User: The target is a UspA-like universal stress protein from Oxalobacteraceae: MLKTILLATDGSDLSKKAVTAAIDFAASYGSKIVGLSVAEVFPELFLDYDLRAIEEDMQKRAVSDANFVEECAKKAGVACEVHTVTGVHPYQEIIKAANDFHCDAIFMASHGKKGIDKILLGSETQKVLAHSTIPVLVYR

The starting design is an 89-residue minibinder: SSIKYKRKVYPIDGNIVEIIKRDDDPYAIIYVKHPKLENIDLEFNVKYPKKLEKVLGADDGDDRPDGKPSKKIKVLVKKIEKAVDDFEQ

Structure prediction before any mutation:
């Protein structure tokens, strides 16, 4: 039985659809949702820019994405807690959180903000699948 | 450039199970369409196929008090394990 599901979201349109699907799934099985949003840091990409403003924007987006999960879960009557974390490699934070919260499954979209066809997964989803010992439910 | 891959399809107990190994992945991935939800694929590393029992067992109306998977689900997962063995040969 699925007791706890880690729901990873990056706020993309497909990710928002995945949040709705995951919460409906959790409602059907009486599962708790642990929502995770990662504020991604790109140190190599932003060496010449004001990193403080960029980091603040990324954190604001991550909080907004986590709040969306919480709002959807509340509306559906699904037990939920949400977290935001900062990381260079979102897949590492996703797997860590799934282990730390003792999740039975990870739920995520097939791709994030960079769309990819069925054979090619988004880089974070591919890395989660390659490194996770926890089953992954992928919304397409 | 395009990604090279190996793909095999295994019809198992009315399910279409795909196993795909991309050249840039360290492991092959099992793809099984979720039995109840059209837009959700169950995708999992072939290294740990038995862990699929919990996810697949939620769908067969299992009312076991201990939450363990039904006989149907255990048989399905064993057939998936055989498909993994065939794929990796």

Where does it sit?

Reply: All structures and binding outcomes here are computed, not measured. The binder's fourth strand pairs with a target strand, through backbone hydrogen bonds from Asp41 and Glu43 to target Val138 and Val136. Both acids also form salt bridges with target Arg140. Binder Ile40, Phe44 and Val55 cover a hydrophobic patch around target Phe107, Pro135 and Leu137.

User: Should I prioritize Glu18 to Gly in the binder?

Reply: No, predicted binding falls. Glu18, in the second strand, has no steady target contact, yet the variant cannot be placed confidently. Glycine's flexibility may weaken that strand.

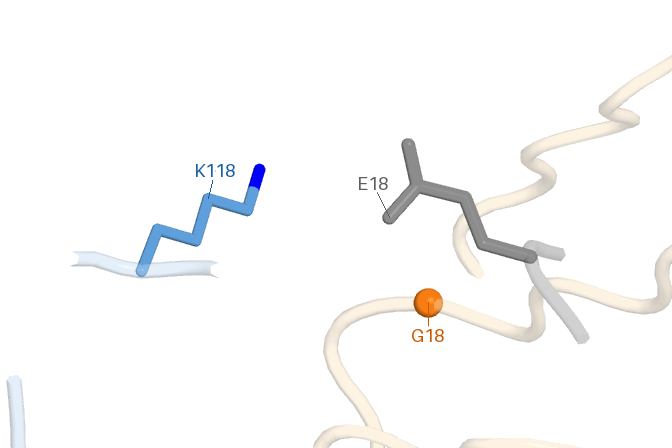
Glu18 to Gly is overlaid on the earlier pose near target Lys118, with the old side chain gray, the new residue orange and the target blue. Dashes in these pictures mark polar contacts in a single prediction; only those that persist from model to model count as bonds in the text.

User: Assume Glu43 to Asp and Tyr48 to Gly are introduced. Is binding predicted to drop?

Reply: Yes, it is predicted to drop, and no reliable pose emerges. Glu43 lies against target Leu129 and Val138 while reaching Arg140, and loop residue Tyr48 rests on target Thr133. Aspartate suits strands poorly and glycine removes the ring, so either could be responsible.

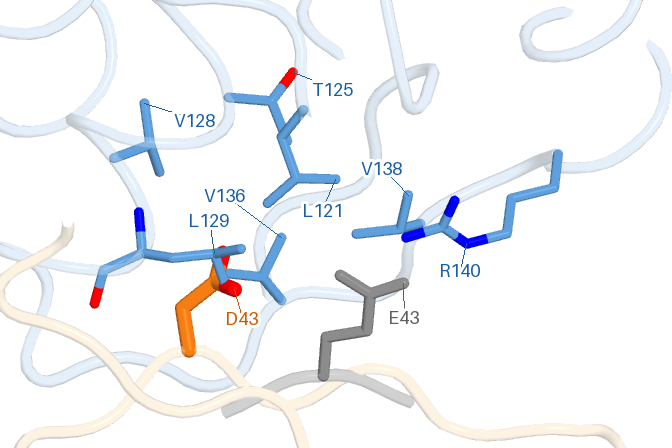
Glu43 to Asp is overlaid on the earlier pose near target Leu129, Val138 and Arg140.

User: Briefly: Leu37 to Arg with Phe44 to Ile, and binding?

Reply: The pair impairs predicted binding and leaves the placement uncertain. Loop residue Leu37 meets target Phe25, while Phe44 spans target Thr133 to Pro135. Arginine may suit that nonpolar contact poorly, but this round cannot separate the substitutions.

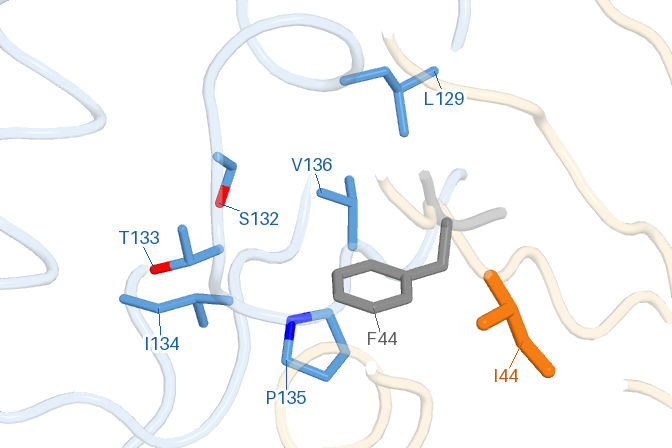
Phe44 to Ile is overlaid on the earlier pose near target Thr133, Ile134 and Pro135.

User: Evaluate Pro26 to Val with Phe44 to Tyr against the incumbent.

Reply: It probably underperforms the incumbent, still the starting design, and has no dependable predicted pose. Pro26 touches target Ala130 from a loop that valine might loosen, while tyrosine adds a hydroxyl to a packed ring. Neither effect is isolated.

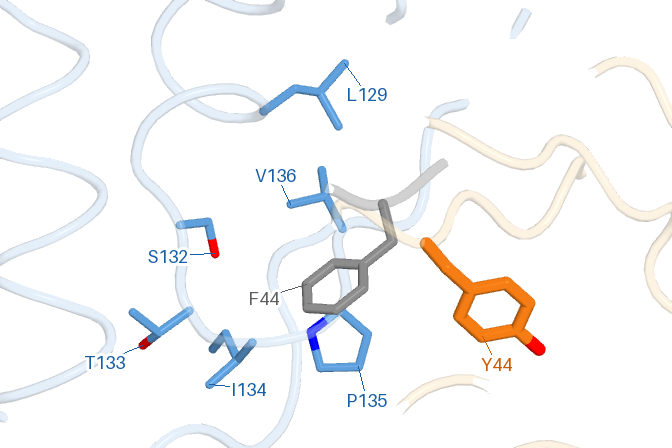
Phe44 to Tyr is shown with target Thr133, Ile134 and Pro135.

User: Should I prioritize Asp59 to Ala?

Reply: Yes, predicted binding rises greatly, making this the incumbent. Either residue, in the first helix, only grazes target Tyr29. Elsewhere, binder Glu18 gains a salt bridge to target Lys118 and binder Ile20 meets target Lys118 and Ile119, while binder His34 leaves target Phe25. Alanine may steady the helix or remove an unhelpful charge.

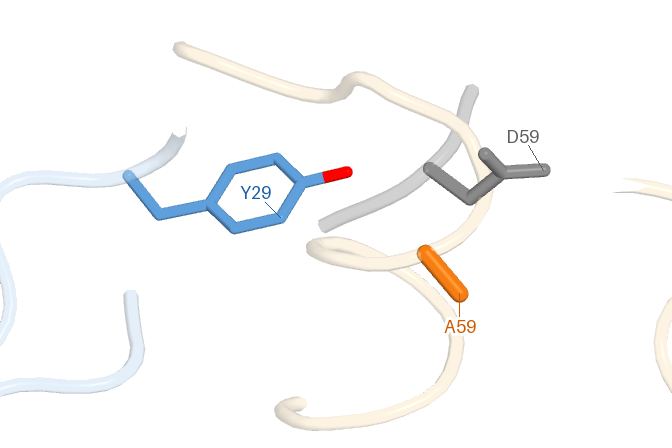
Asp59 to Ala is shown with target Tyr29.

User: Suppose Leu52 to Phe is added. Does predicted binding drop?

Reply: Yes, it is predicted to drop. Leu52, in the first helix, presses against target Pro135, whereas phenylalanine finds no steady contact. Binder Lys51 also loses its hold on target Thr133 and Pro135, suggesting that the ring disturbs how the helix sits.

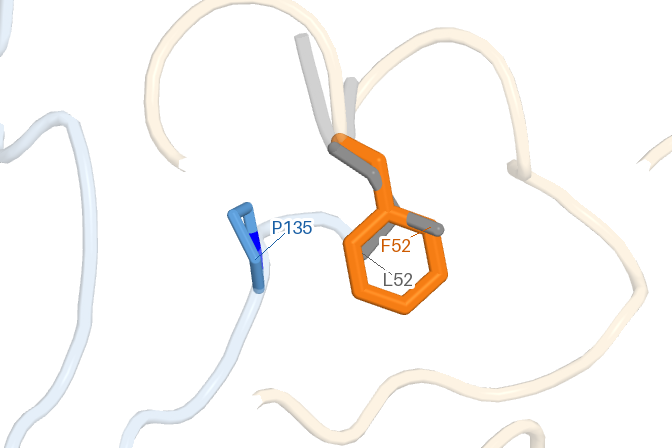
Leu52 to Phe is shown with target Pro135.

User: Briefly: Val55 to Trp and binding?

Reply: It severely impairs predicted binding. Val55 nestles against target Pro135 and Leu137 from the same helix. With tryptophan there is no convincing pose, probably because the space is too tight for its double ring.

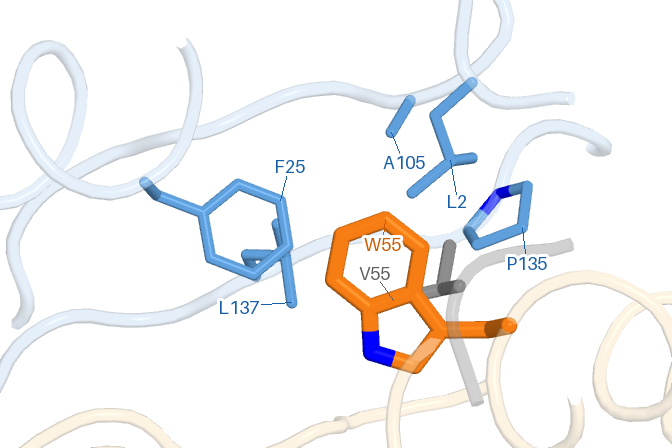
Val55 to Trp is shown with target Leu2, Pro135 and Leu137.

User: How does Asp41 to Trp compare with the incumbent?

Reply: It is predicted to underperform by a wide margin. Asp41 combines strand pairing at target Val138 with a salt bridge to Arg140. Tryptophan replaces the charge with bulk, which may explain why the binder cannot be reliably placed.

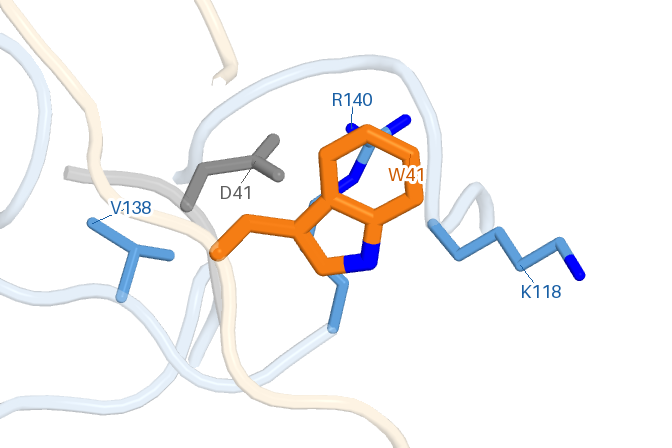
Asp41 to Trp is shown with target Lys118, Val138 and Arg140.

User: Is Ile40 to Phe with Lys54 to Met worth prioritizing?

Reply: No, predicted binding falls sharply and the pose becomes uncertain. Ile40 fits against target Phe107 and Leu137, and helix residue Lys54 forms a salt bridge with target Asp104. Crowding at the first site, lost charge at the second, or both could be responsible.

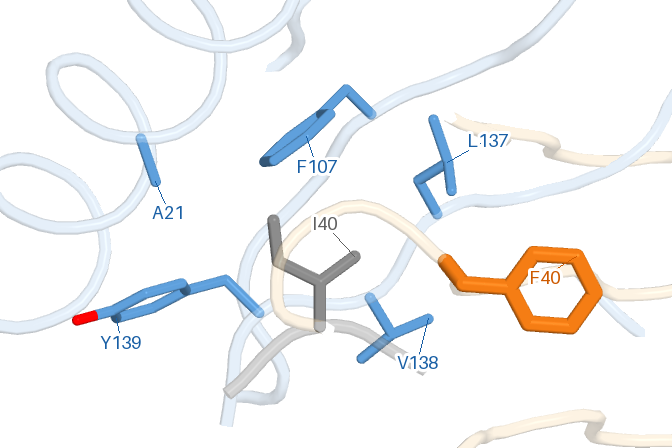
Ile40 to Phe is overlaid on the earlier pose near target Phe107 and Leu137.

User: Assume Lys51 to Tyr is introduced. Is binding expected to drop?

Reply: Yes, it is expected to drop steeply. Tyrosine touches target Thr133 and Pro135 from the first helix, but lacks lysine's hydrogen bond to the Thr133 backbone. Binder Asn45 also loses its bond to target Ser132, and binder Leu52 leaves Pro135, so the ring may displace its neighbours.

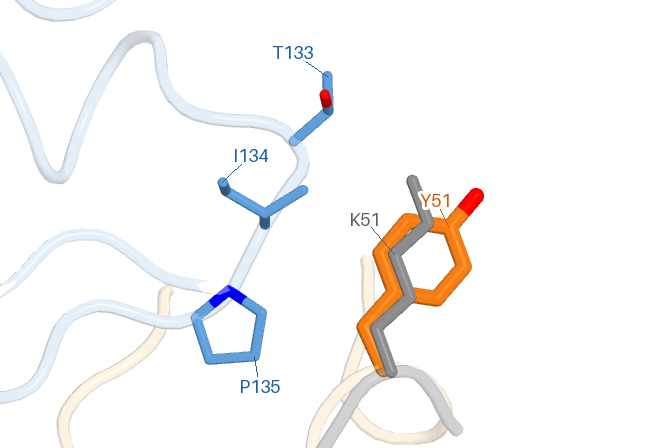
Lys51 to Tyr is shown with target Thr133, Ile134 and Pro135.

User: In short, what does Gly67 to Met do?

Reply: It impairs predicted binding. This loop glycine only brushes target Met1, and methionine makes fuller contact. That does not explain the loss, though the loop may need glycine's backbone freedom.

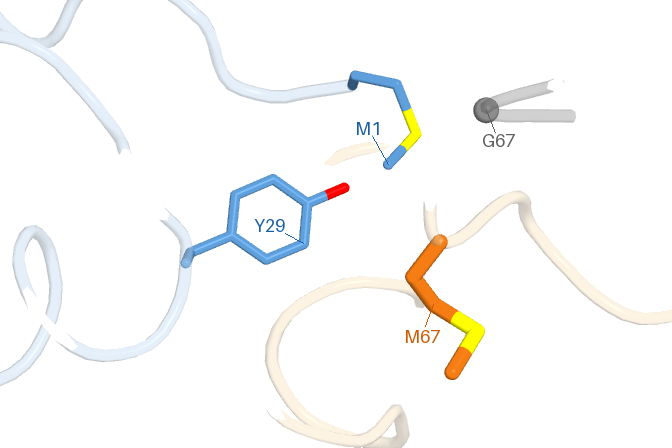
Gly67 to Met is shown near target Met1 and Tyr29, with the old binder overlaid on the new pose.

User: Evaluate Glu43 to Ile against the incumbent.

Reply: It probably underperforms. In the model, isoleucine keeps the backbone bond to target Val136 and the packing against Leu129 and Val138, but gives up the Arg140 salt bridge. Several other contacts shift, so branched bulk may matter as well as charge.

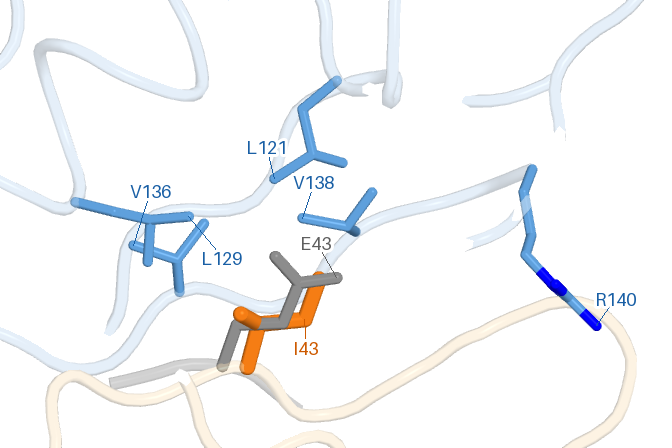
Glu43 to Ile is shown with target Leu129, Val136, Val138 and Arg140.

User: Should I prioritize Phe44 to Val?

Reply: Yes, predicted binding rises greatly, and Val44 joins Ala59 in the incumbent. Valine touches only target Pro135, where the ring also reaches Thr133 and Ile134. Binder Asn45 switches its hydrogen bond from target Ser132 to Leu129, while binder Lys51 loses its Thr133 bond and Leu52 its Pro135 contact. A small, strand-favoring residue may let the strands settle together better.

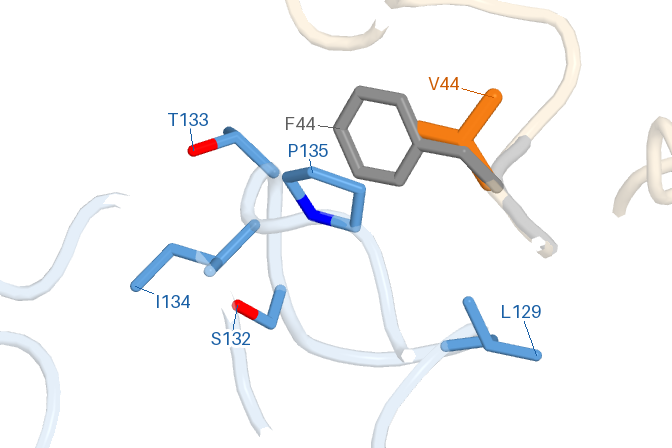
Phe44 to Val is shown with target Leu129, Thr133 and Pro135.

User: Suppose Asn39 to Glu and Lys54 to Met are introduced. Does predicted binding drop?

Reply: Yes, it is predicted to drop sharply, with no trustworthy pose. Loop residue Asn39 lies on target Tyr139 and pairs with the Arg140 backbone, while Lys54 touches target Met1 and bridges to Asp104. Both variants containing Met54 fare badly, which casts suspicion on losing that bridge without isolating it.

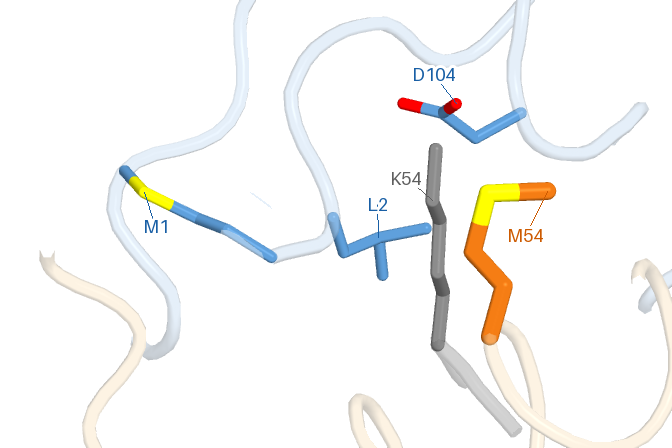
Lys54 to Met is overlaid on the earlier pose near target Met1, Leu2 and Asp104.

User: Briefly: Tyr48 to His with Ala58 to Ile, and binding?

Reply: The pair impairs predicted binding. Histidine keeps the contact with target Thr133. Isoleucine, in the first helix, retains alanine's contacts with target Leu2 and Tyr29 and adds Met1. Binder Lys54 stops packing against target Met1 and Asp104, perhaps because the helix shifts.

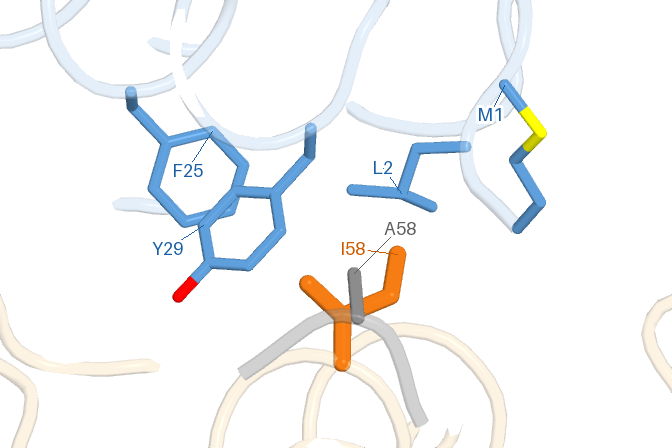
Ala58 to Ile is shown with target Met1, Leu2, Phe25 and Tyr29.

User: How does Ala58 to Ile alone compare with the incumbent?

Reply: It is predicted to underperform badly. Isoleucine again reaches target Met1, while binder Gly67 loses its backbone bond to that residue. Position 58 appears to need a small side chain, and the previous round's milder loss suggests that His48 partly offsets the larger one.

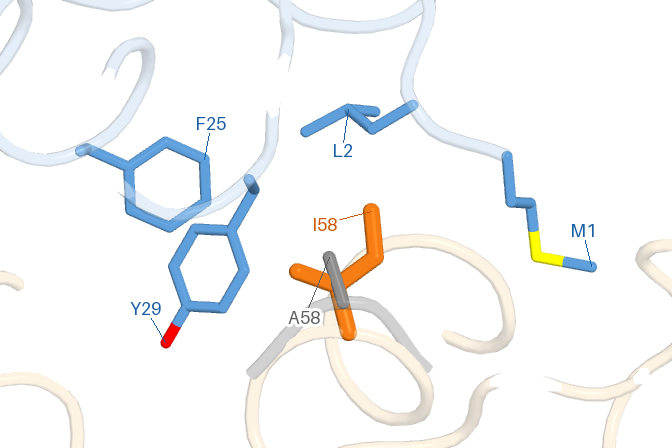
Ala58 to Ile is shown beside target Met1, Leu2 and Tyr29.

User: Should I prioritize Asp25 to Glu with Glu43 to Ala?

Reply: Yes, predicted binding rises, and both enter the incumbent. The longer Glu25 reaches from its loop to rest on target Gln126, which aspartate only skims. Ala43 keeps the target Leu129 contact and Val136 backbone bond, but loses Val138 and the Arg140 bridge. Binder Arg22 gains target Leu120, although binder Glu18 loses its salt bridge and binder Lys33 nears the like-charged Arg140. Neither substitution can take sole credit.

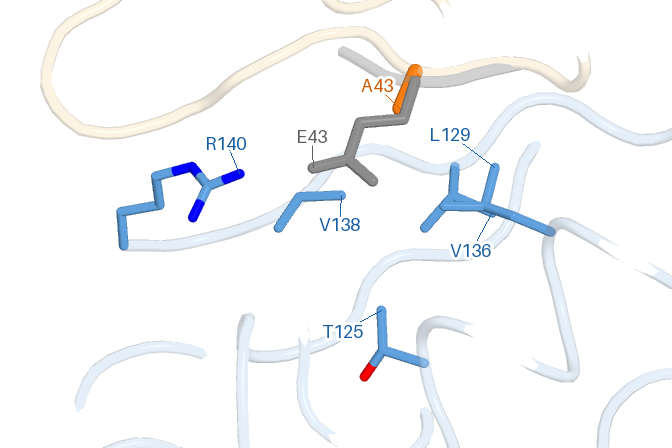
Glu43 to Ala is shown with target Leu129, Val136, Val138 and Arg140.

User: Assume Tyr5 to Phe is introduced. Is binding predicted to drop?

Reply: No, it is predicted to stay about level, and the incumbent stands. Either ring reaches from the first strand to target Ile119 and Leu120, so the hydroxyl seems dispensable.

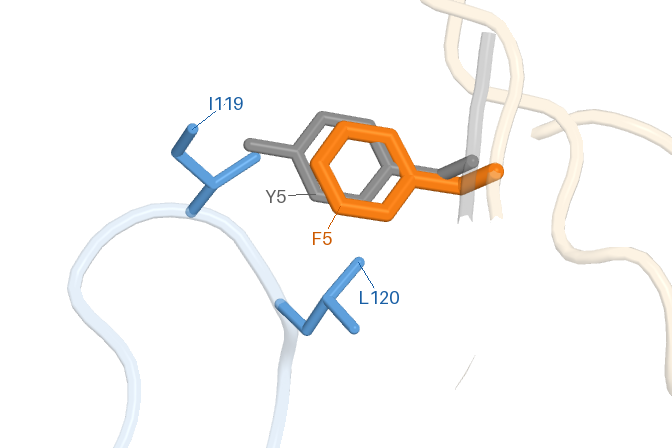
Tyr5 to Phe is shown with target Ile119 and Leu120.

User: Briefly: Leu37 to Met and binding?

Reply: It has essentially no predicted effect, so Leu37 stays. Both side chains lie against target Phe25, which apparently accepts either similarly sized hydrophobic partner.

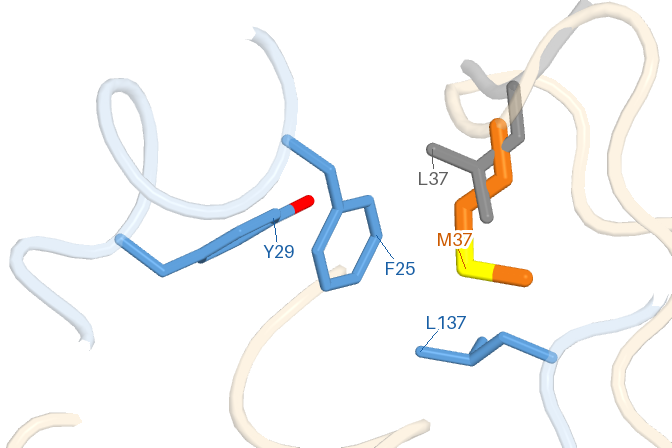
Leu37 to Met is shown with target Phe25, Tyr29 and Leu137.

User: Which design ranks best overall?

Reply: The one carrying Asp25 to Glu, Glu43 to Ala, Phe44 to Val and Asp59 to Ala. It ranks far above the start and has a confidently predicted interface.

Its sequence is: SSIKYKRKVYPIDGNIVEIIKRDDEPYAIIYVKHPKLENIDLAVNVKYPKKLEKVLGAADGDDRPDGKPSKKIKVLVKKIEKAVDDFEQ

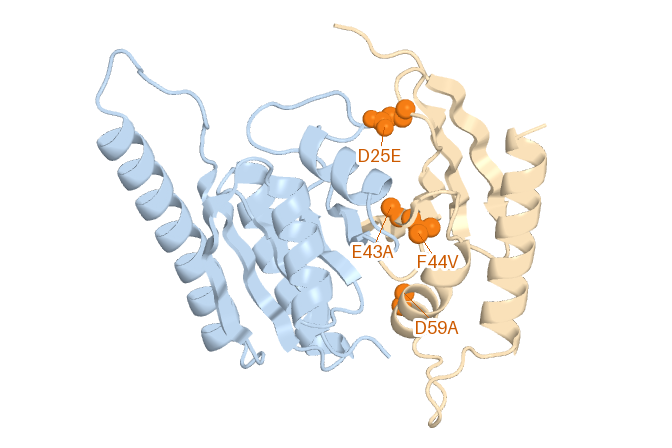
The whole final complex shows the target in pale blue and the binder in pale orange, with side chains that differ from the start as orange spheres.

User: What does this target want from a binder?

Reply: The predictions favor backbone pairing from binder positions 39, 41 and 43 to target Arg140, Val138 and Val136, flanked by modest hydrophobic side chains. Binder Ile40 and Val55 cover target Phe107, Pro135 and Leu137. Salt bridges from binder Asp41 to target Arg140 and binder Lys54 to target Asp104 appear worth keeping.

They also favor small binder residues: valine at 44, alanine at 58 and 59, glycine at 67, and alanine at 43 when paired with Glu25. Position 5 accepts tyrosine or phenylalanine, and position 37 leucine or methionine.

They disfavor the aromatic replacements tried at 41, 51, 52 and 55, isoleucine at 43 or 58, and glycine at 18. A side chain that touches more of this target does not necessarily improve predicted binding, and letting the paired strand and neighbouring helix fit comfortably seems to matter more.